# Nanobody variants against a bacterial CSD domain-containing protein

Target, a bacterial CSD domain-containing protein: MNQGTIKRIFRDKGFGFIAADDGREVFFHRSELIGVEMEALSEGDSLTFEVIKGQKGPQAAKIKKT

Starting nanobody (both chains numbered sequentially): QVQLQESGGGLVQAGGSLRLSCAASGRTSSIYTMGWFRQAPGKEREFVAAIDLSGGSTKYVDSVKGRFTISRDNSKNTVYLEMNSLKPEDTAVYYCGAATVSSIDPDDPDLYLYWGQGTQVTVSS

Backbone model:
């Protein structure tokens, strides 16, 4: 389980970035949000998530607001 | 986590050439894309060129195709923008940006988490 806070959010574009507690900045897309809408999220909100690492770099999955 | 430092700007006559450099330091293994944007006074920041650091694919704004070339140092975290056949409309502050993901369409500045301080390019007629 990974934890972090929202560093930047672009609600109109449906993506943002998480400052993970391990020091990574991890991309997220709205399609990976569970139990919360993009519009209810703000910079500084705490999240839990999994990291999927592919050819495009690390991306967050199964994202929940804490 | 990532610091970017641009260099190579200056004053040049129309038709001339400049080479910009952007050196990345810090947690550079997290960088998947680097790009160049420019901003002229009173205008919004405009995409110029980007390079995918894993596959090396590039993208350019139409107005610079055939004149500008983006490249990278194979063993270093440095990208270059070689600018040839410069025109007065190329005058701007040039910013280097870095993103932690690759994108098919890297011209969106919101994808870039890290930015340099900028280097001025001035092209006189």
């Amino acid at each position: 389980m990974n934890q972090g806070t929202i560093k930047r959010i672009f609600r109109d574009k449906g993506f943002g970035f998480i400052a993970a507690d391990d020091g990574r900045e991890v991309f997220f897309h709205r399609s990976e949000l569970i139990g919360v809408e993009m519009e209810a999220l703000s910079e500084g909100d705490s999240l839990t998530f999994e990291v999927i690492k592919g050819q495009k770099g690390p991306q967050a999955a199964k994202i929940k607001k804490t | 986590q990532v610091q970017l430092q641009e260099s190579g700007g200056g004053l040049v006559q129309a038709g001339g050439s400049l080479r910009l450099s952007c050196a990345a330091s810090g947690r550079t293994s997290s960088i998947y894309t680097m790009g160049w944007f420019r901003q002229a006074p009173g205008k919004e920041r405009e995409f110029v060129a980007a390079i995918d650091l894993s596959g090396g694919s590039t993208k350019y704004v139409d107005s610079v195709k055939g004149r500008f070339t983006i490249s990278r140092d194979n063993s270093k975290n440095t990208v270059y923008l070689e600018m040839n056949s410069l025109k007065p409309e190329d005058t701007a502050v040039y910013y280097c940006g870095a993103a932690t993901v690759s994108s098919i369409d890297p011209d969106d500045p919101d994808l870039y988490l890290y930015w340099g301080q900028g280097t001025q390019v001035t092209v006189s007629s």

All structures and changes in binding described here came from computation, not experiment.

## 1. Position 32

The nanobody mutation Y to H at position 32 was expected to reduce affinity greatly. In CDR1, Y32 had rested against the target's K56, G57 and P58, whereas the variant could not be reliably positioned. The smaller, more polar ring may have covered this patch poorly. The starting design remained the running best.

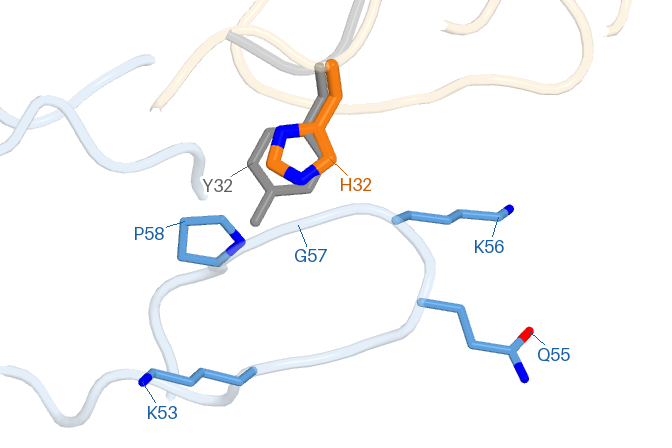
Y to H at position 32, with the old side chain gray, the new one orange and target K53, Q55, K56, G57 and P58 blue. Here and below, any dashes link polar atoms that lie close in one sampled model; the text follows the consensus of the predictions, so the two can differ.

## 2. Positions 27 and 113

Together, R to Q at position 27 and L to M at position 113 were expected to reduce affinity. In CDR1, R27 had hydrogen-bonded to the backbone of target G23, which the shorter glutamine only grazed. In CDR3, methionine kept leucine's contacts with target F17 and E25. Neither mutation was retained.

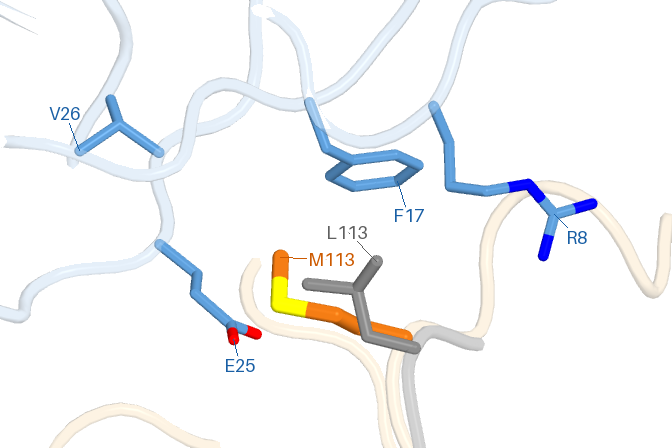
L to M at position 113, with target R8, F17, E25 and V26.

## 3. Position 114

Mutation of Y to H at position 114 was expected to enhance affinity. Histidine preserved this CDR3 position's hydrogen bond to target E25, and nanobody T100 gained one to the E25 backbone. The smaller ring may have let the loop settle more closely against that strand. This variant became the running best.

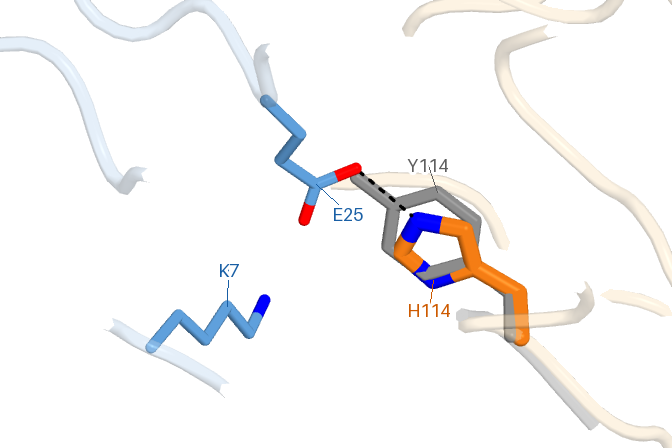
Y to H at position 114, with target K7 and E25.

## 4. Positions 100 and 110

Combining T to F at position 100 with D to E at position 110 was expected to reduce affinity sharply. No dependable binding arrangement emerged. Phenylalanine lacked the hydroxyl of T100, which had bonded to the target's E25 backbone. Glutamate kept the charge but lengthened D110, which had lain against target F10 and F15 and formed a salt bridge with K13. Either could have been responsible, and both were dropped.

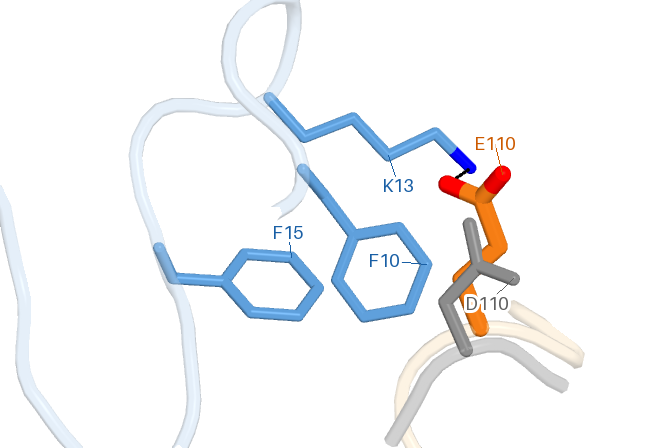
D to E at position 110, with target F10, K13 and F15.

## 5. Positions 108 and 110

A large reduction in affinity was expected from D to Q at position 108 with D to Y at position 110. Both CDR3 aspartates had formed salt bridges with target K13, which neutral side chains could not replace. The variant's placement was uncertain, so lost charge pairing was only a plausible explanation. The running best was unchanged.

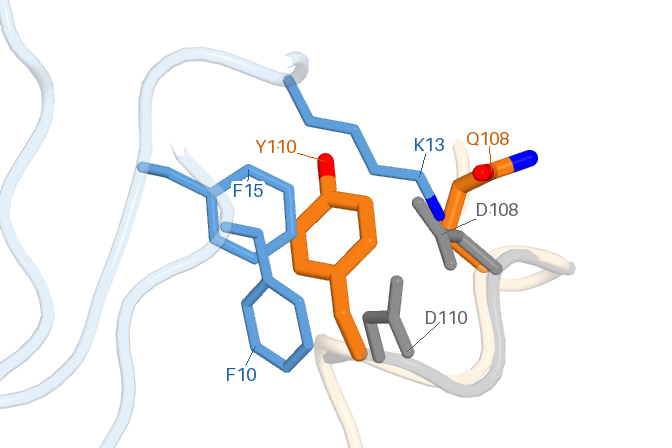
D to Q at position 108 and D to Y at position 110, laid onto the earlier design's pose, with target F10, K13 and F15.

## 6. Position 111

The mutation L to F at position 111 was expected to reduce affinity. This CDR3 leucine had touched target F15, and phenylalanine reached F27 as well. However, nanobody T100 lost its bond to the target's E25 backbone, which may have outweighed the added aromatic contact. Leucine was kept.

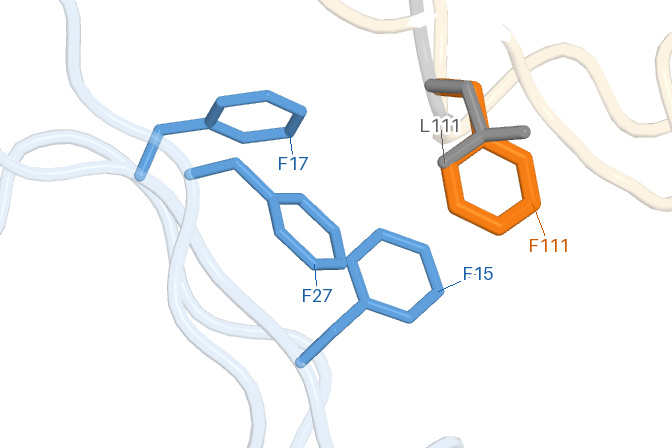
L to F at position 111, with target F15, F17 and F27.

## 7. Position 113

On its own, L to M at position 113 was expected to reduce affinity. Leucine in the running best contacted target R8, F17 and E25; methionine traded E25 for K7, and nanobody T100 lost its hydrogen bond. The compact, branched leucine apparently fitted better, and it stayed.

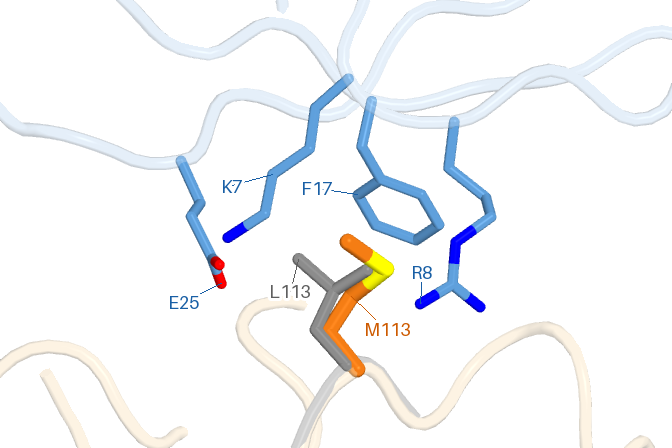
L to M at position 113, with target K7, R8, F17 and E25.

## 8. Positions 101 and 103

The pair V to I at position 101 and S to P at position 103 was expected to enhance affinity greatly. Isoleucine, like valine, lay against target F27, and neither residue at 103 made a persistent target contact. The contacts thus left the gain unexplained, although added hydrophobic surface or a stiffer CDR3 could have contributed. Both mutations entered the running best.

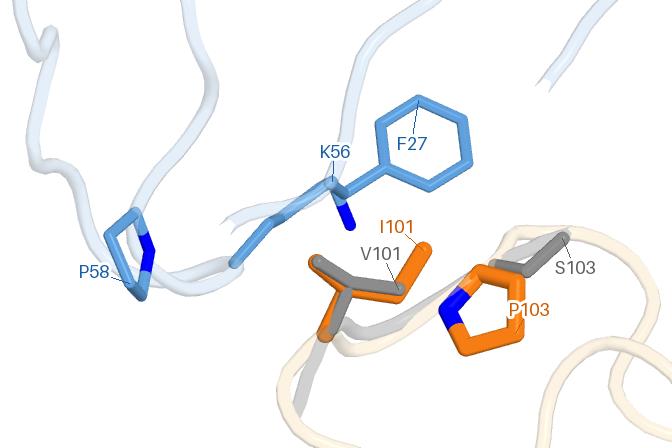
V to I at position 101 and S to P at position 103, with target F27, K56 and P58.

## 9. Position 111

Changing L to E at position 111 was expected to reduce affinity substantially. Glutamate still met target F15, probably a poor environment for a negative charge. Nanobody I101 and L113 gained contacts with target K56 and K7, respectively, but Y32 lost one with target Q55 and T100 lost its hydrogen bond. The mutation was discarded.

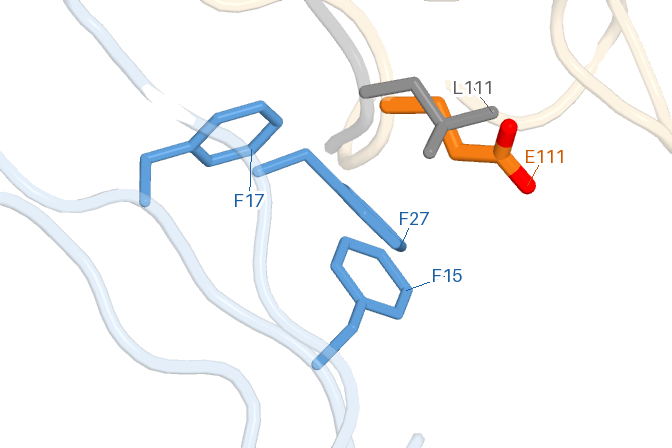
L to E at position 111, with target F15, F17 and F27.

## 10. Positions 100 and 110

With T to F at position 100 and D to K at position 110, the expected reduction in affinity was large. The complex could not be modelled with confidence. Lysine replaced the acidic partner of target K13 with a like charge, while phenylalanine again removed the T100 hydroxyl. Their effects were not separable, and neither was kept.

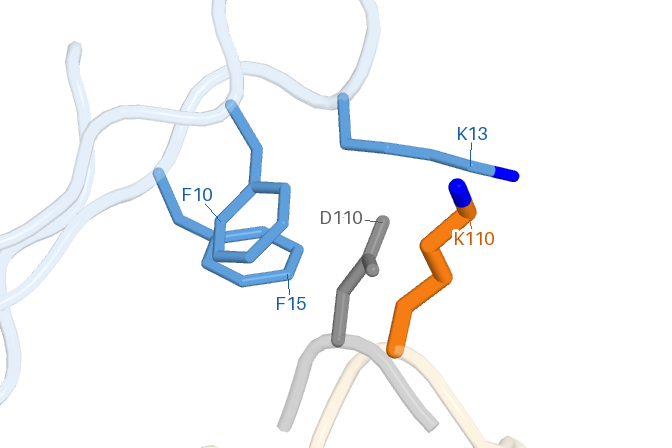
D to K at position 110, with target F10, K13 and F15.

## 11. Positions 108 and 111

Pairing D to G at position 108 with L to F at position 111 was expected to reduce affinity. Glycine gave up the salt bridge to target K13, while phenylalanine again spanned target F15 and F27. Because F111 had also fared worse alone, the cost of losing D108 remained unclear. The running best stood.

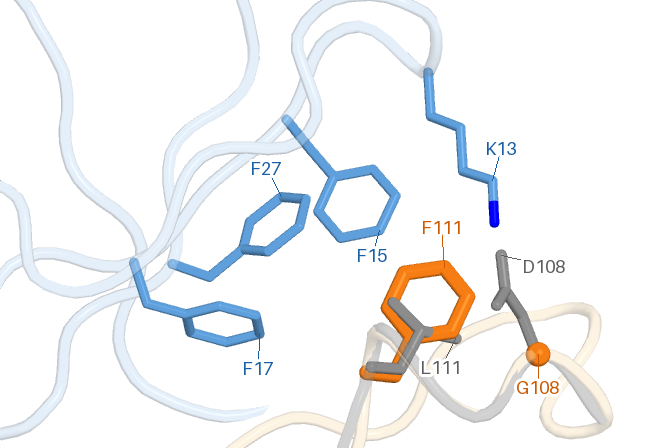
D to G at position 108 and L to F at position 111, with target K13, F15, F17 and F27.

## 12. Position 113

Substitution of L to E at position 113 was expected to reduce affinity markedly. Glutamate formed a salt bridge with target K7 and still touched F17 and E25, but no longer R8. Nanobody T100 and H114 lost their bonds to target E25, possibly through repulsion between the glutamates, and Y32 left target Q55. Leucine was retained.

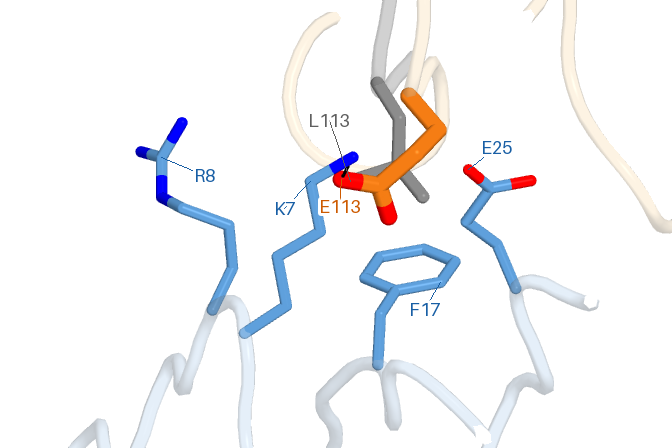
L to E at position 113, with target K7, R8, F17 and E25.

## 13. Positions 102 and 113

Jointly, S to D at position 102 and L to Y at position 113 were expected to reduce affinity greatly. Aspartate kept serine's backbone pairing with target K56 and added a salt bridge to it. Tyrosine contacted target K7, F17 and E25, with a backbone hydrogen bond to R8. These gains apparently failed to offset the lost bonds from nanobody T100 and H114 to target E25 and the lost contact of Y32 with target Q55. Neither mutation advanced.

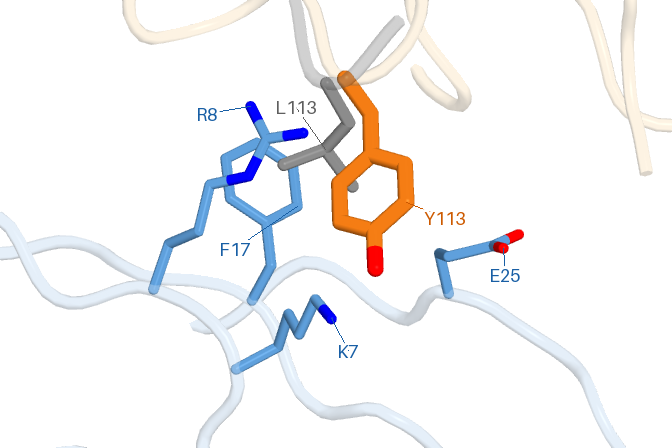
L to Y at position 113, with target K7, R8, F17 and E25.

## 14. Positions 101 and 114

A steep reduction in affinity was expected for I to L at position 101 with H to Y at position 114. Leucine reached target F17 in addition to F27, and tyrosine still bonded to target E25. Nanobody T100 lost its hydrogen bond, consistent with its absence in the Y114 starting design, although leucine may have shared the cost. Both were set aside.

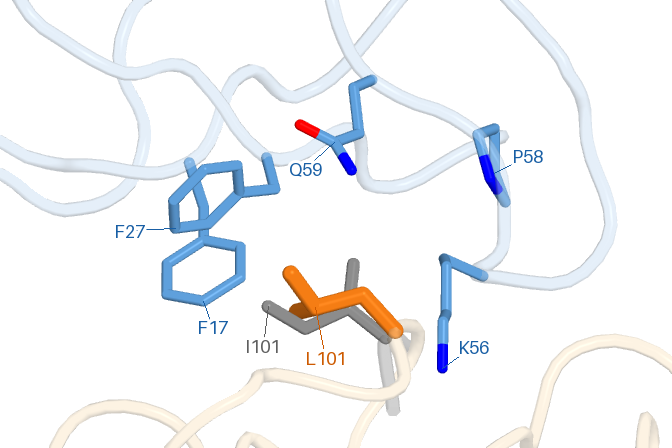
I to L at position 101, with target F17, F27, K56, P58 and Q59.

## 15. Positions 27 and 113

The combination of R to Q at position 27 and L to W at position 113 was expected to reduce affinity severely. Glutamine again failed to replace arginine's bond to target G23. Tryptophan kept target F17 and E25 but exchanged R8 for K7, and nanobody T100 lost its bond, perhaps because the bulky ring displaced the loop. The running best was unaltered.

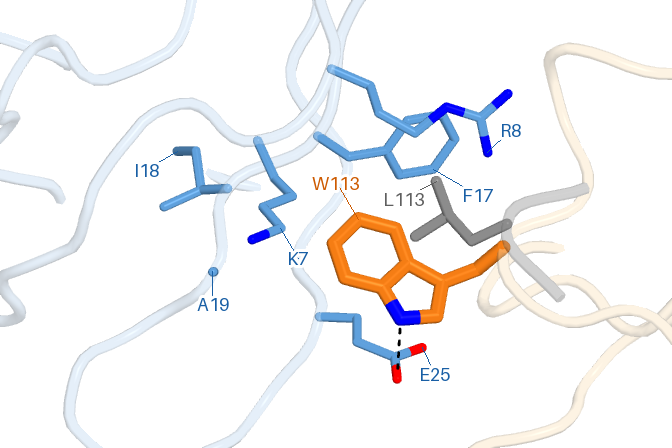
L to W at position 113, with target K7, R8, F17, I18, A19 and E25.

## 16. Position 113

Mutating L to H at position 113 was expected to reduce affinity greatly. Histidine hydrogen-bonded to target E25 but lost leucine's contacts with R8 and F17. Nanobody Y112 gained a backbone bond to target R8, while T100 and H114 lost theirs to E25. A polar ring seemed a poor substitute for leucine and was not adopted.

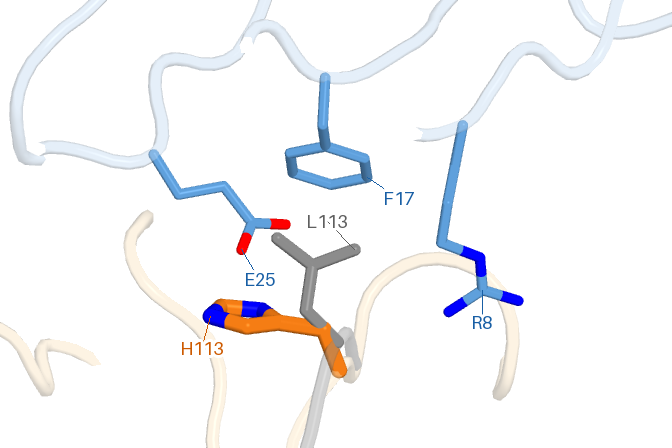
L to H at position 113, with target R8, F17 and E25.

## 17. Positions 101 and 111

Together, I to M at position 101 and L to Y at position 111 were expected to enhance affinity. Methionine maintained contact with target F27, and tyrosine covered both F15 and F27. Nanobody Y32 lost target Q55, but the T100 bond survived. Phenylalanine at 111 had reached the same rings without benefit, so the gain may have depended on the tyrosine hydroxyl, the flexible methionine or both. This variant became the running best.

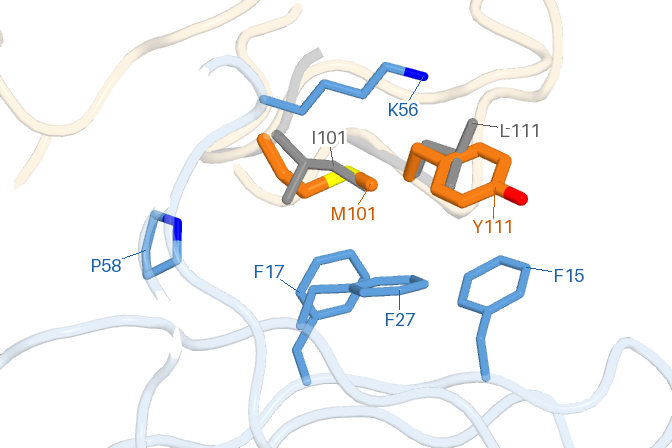
I to M at position 101 and L to Y at position 111, with target F15, F17, F27, K56 and P58.

## 18. Positions 100 and 111

For T to S at position 100 with Y to N at position 111, affinity was expected to be much reduced. Serine preserved the bond to the target's E25 backbone, whereas asparagine touched target F15 but not F27. Poorer coverage of these rings was a likely cause, though serine was not tested alone. Neither mutation was kept.

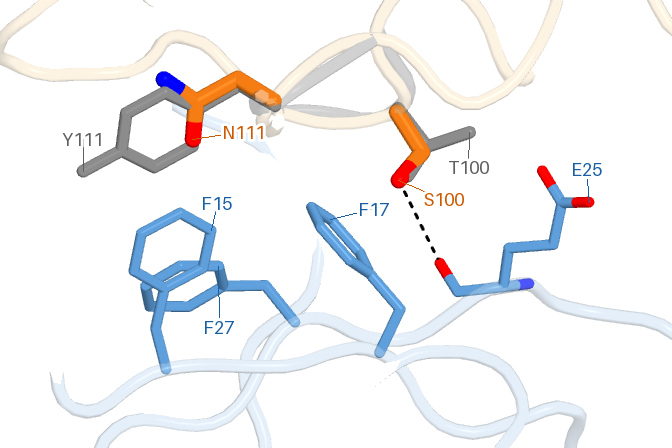
T to S at position 100 and Y to N at position 111, with target F15, F17, E25 and F27.

## Final design and target preferences

Variant 17 was the best overall, carrying M101, P103, Y111 and H114. Its interface was modelled with confidence, and it was expected to enhance affinity greatly over the starting design.

Final nanobody: QVQLQESGGGLVQAGGSLRLSCAASGRTSSIYTMGWFRQAPGKEREFVAAIDLSGGSTKYVDSVKGRFTISRDNSKNTVYLEMNSLKPEDTAVYYCGAATMSPIDPDDPDYYLHWGQGTQVTVSS

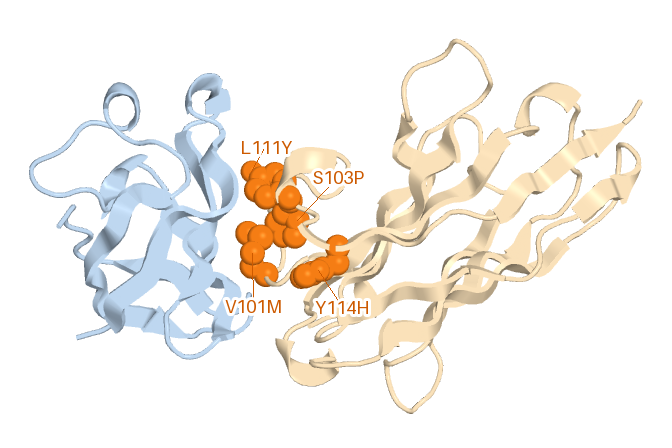
The final complex, with the target pale blue, the nanobody pale orange and side chains differing from the start as orange spheres.

The predictions favored covering the target's aromatic strand surface with hydrophobic or aromatic CDR3 residues: M101 against F27, Y111 across F15 and F27, and L113 against R8, F17 and E25. They also favored polar anchors, with nanobody T100 and H114 bonded to target E25, acidic D108 and D110 paired with target K13, and R27 reaching the target's G23 backbone. Nanobody Y32 and the S102 backbone held the target's K56 loop. P103 lay outside the interface, and its own contribution was unresolved.

The predictions disfavored histidine at nanobody position 32, acidic or small polar residues at 111, and every replacement tried for L113. Variants altering D110 also fared poorly, though always alongside another mutation. New salt bridges or ring contacts did not improve predicted affinity when they came at the expense of the hydrogen bonds to target E25.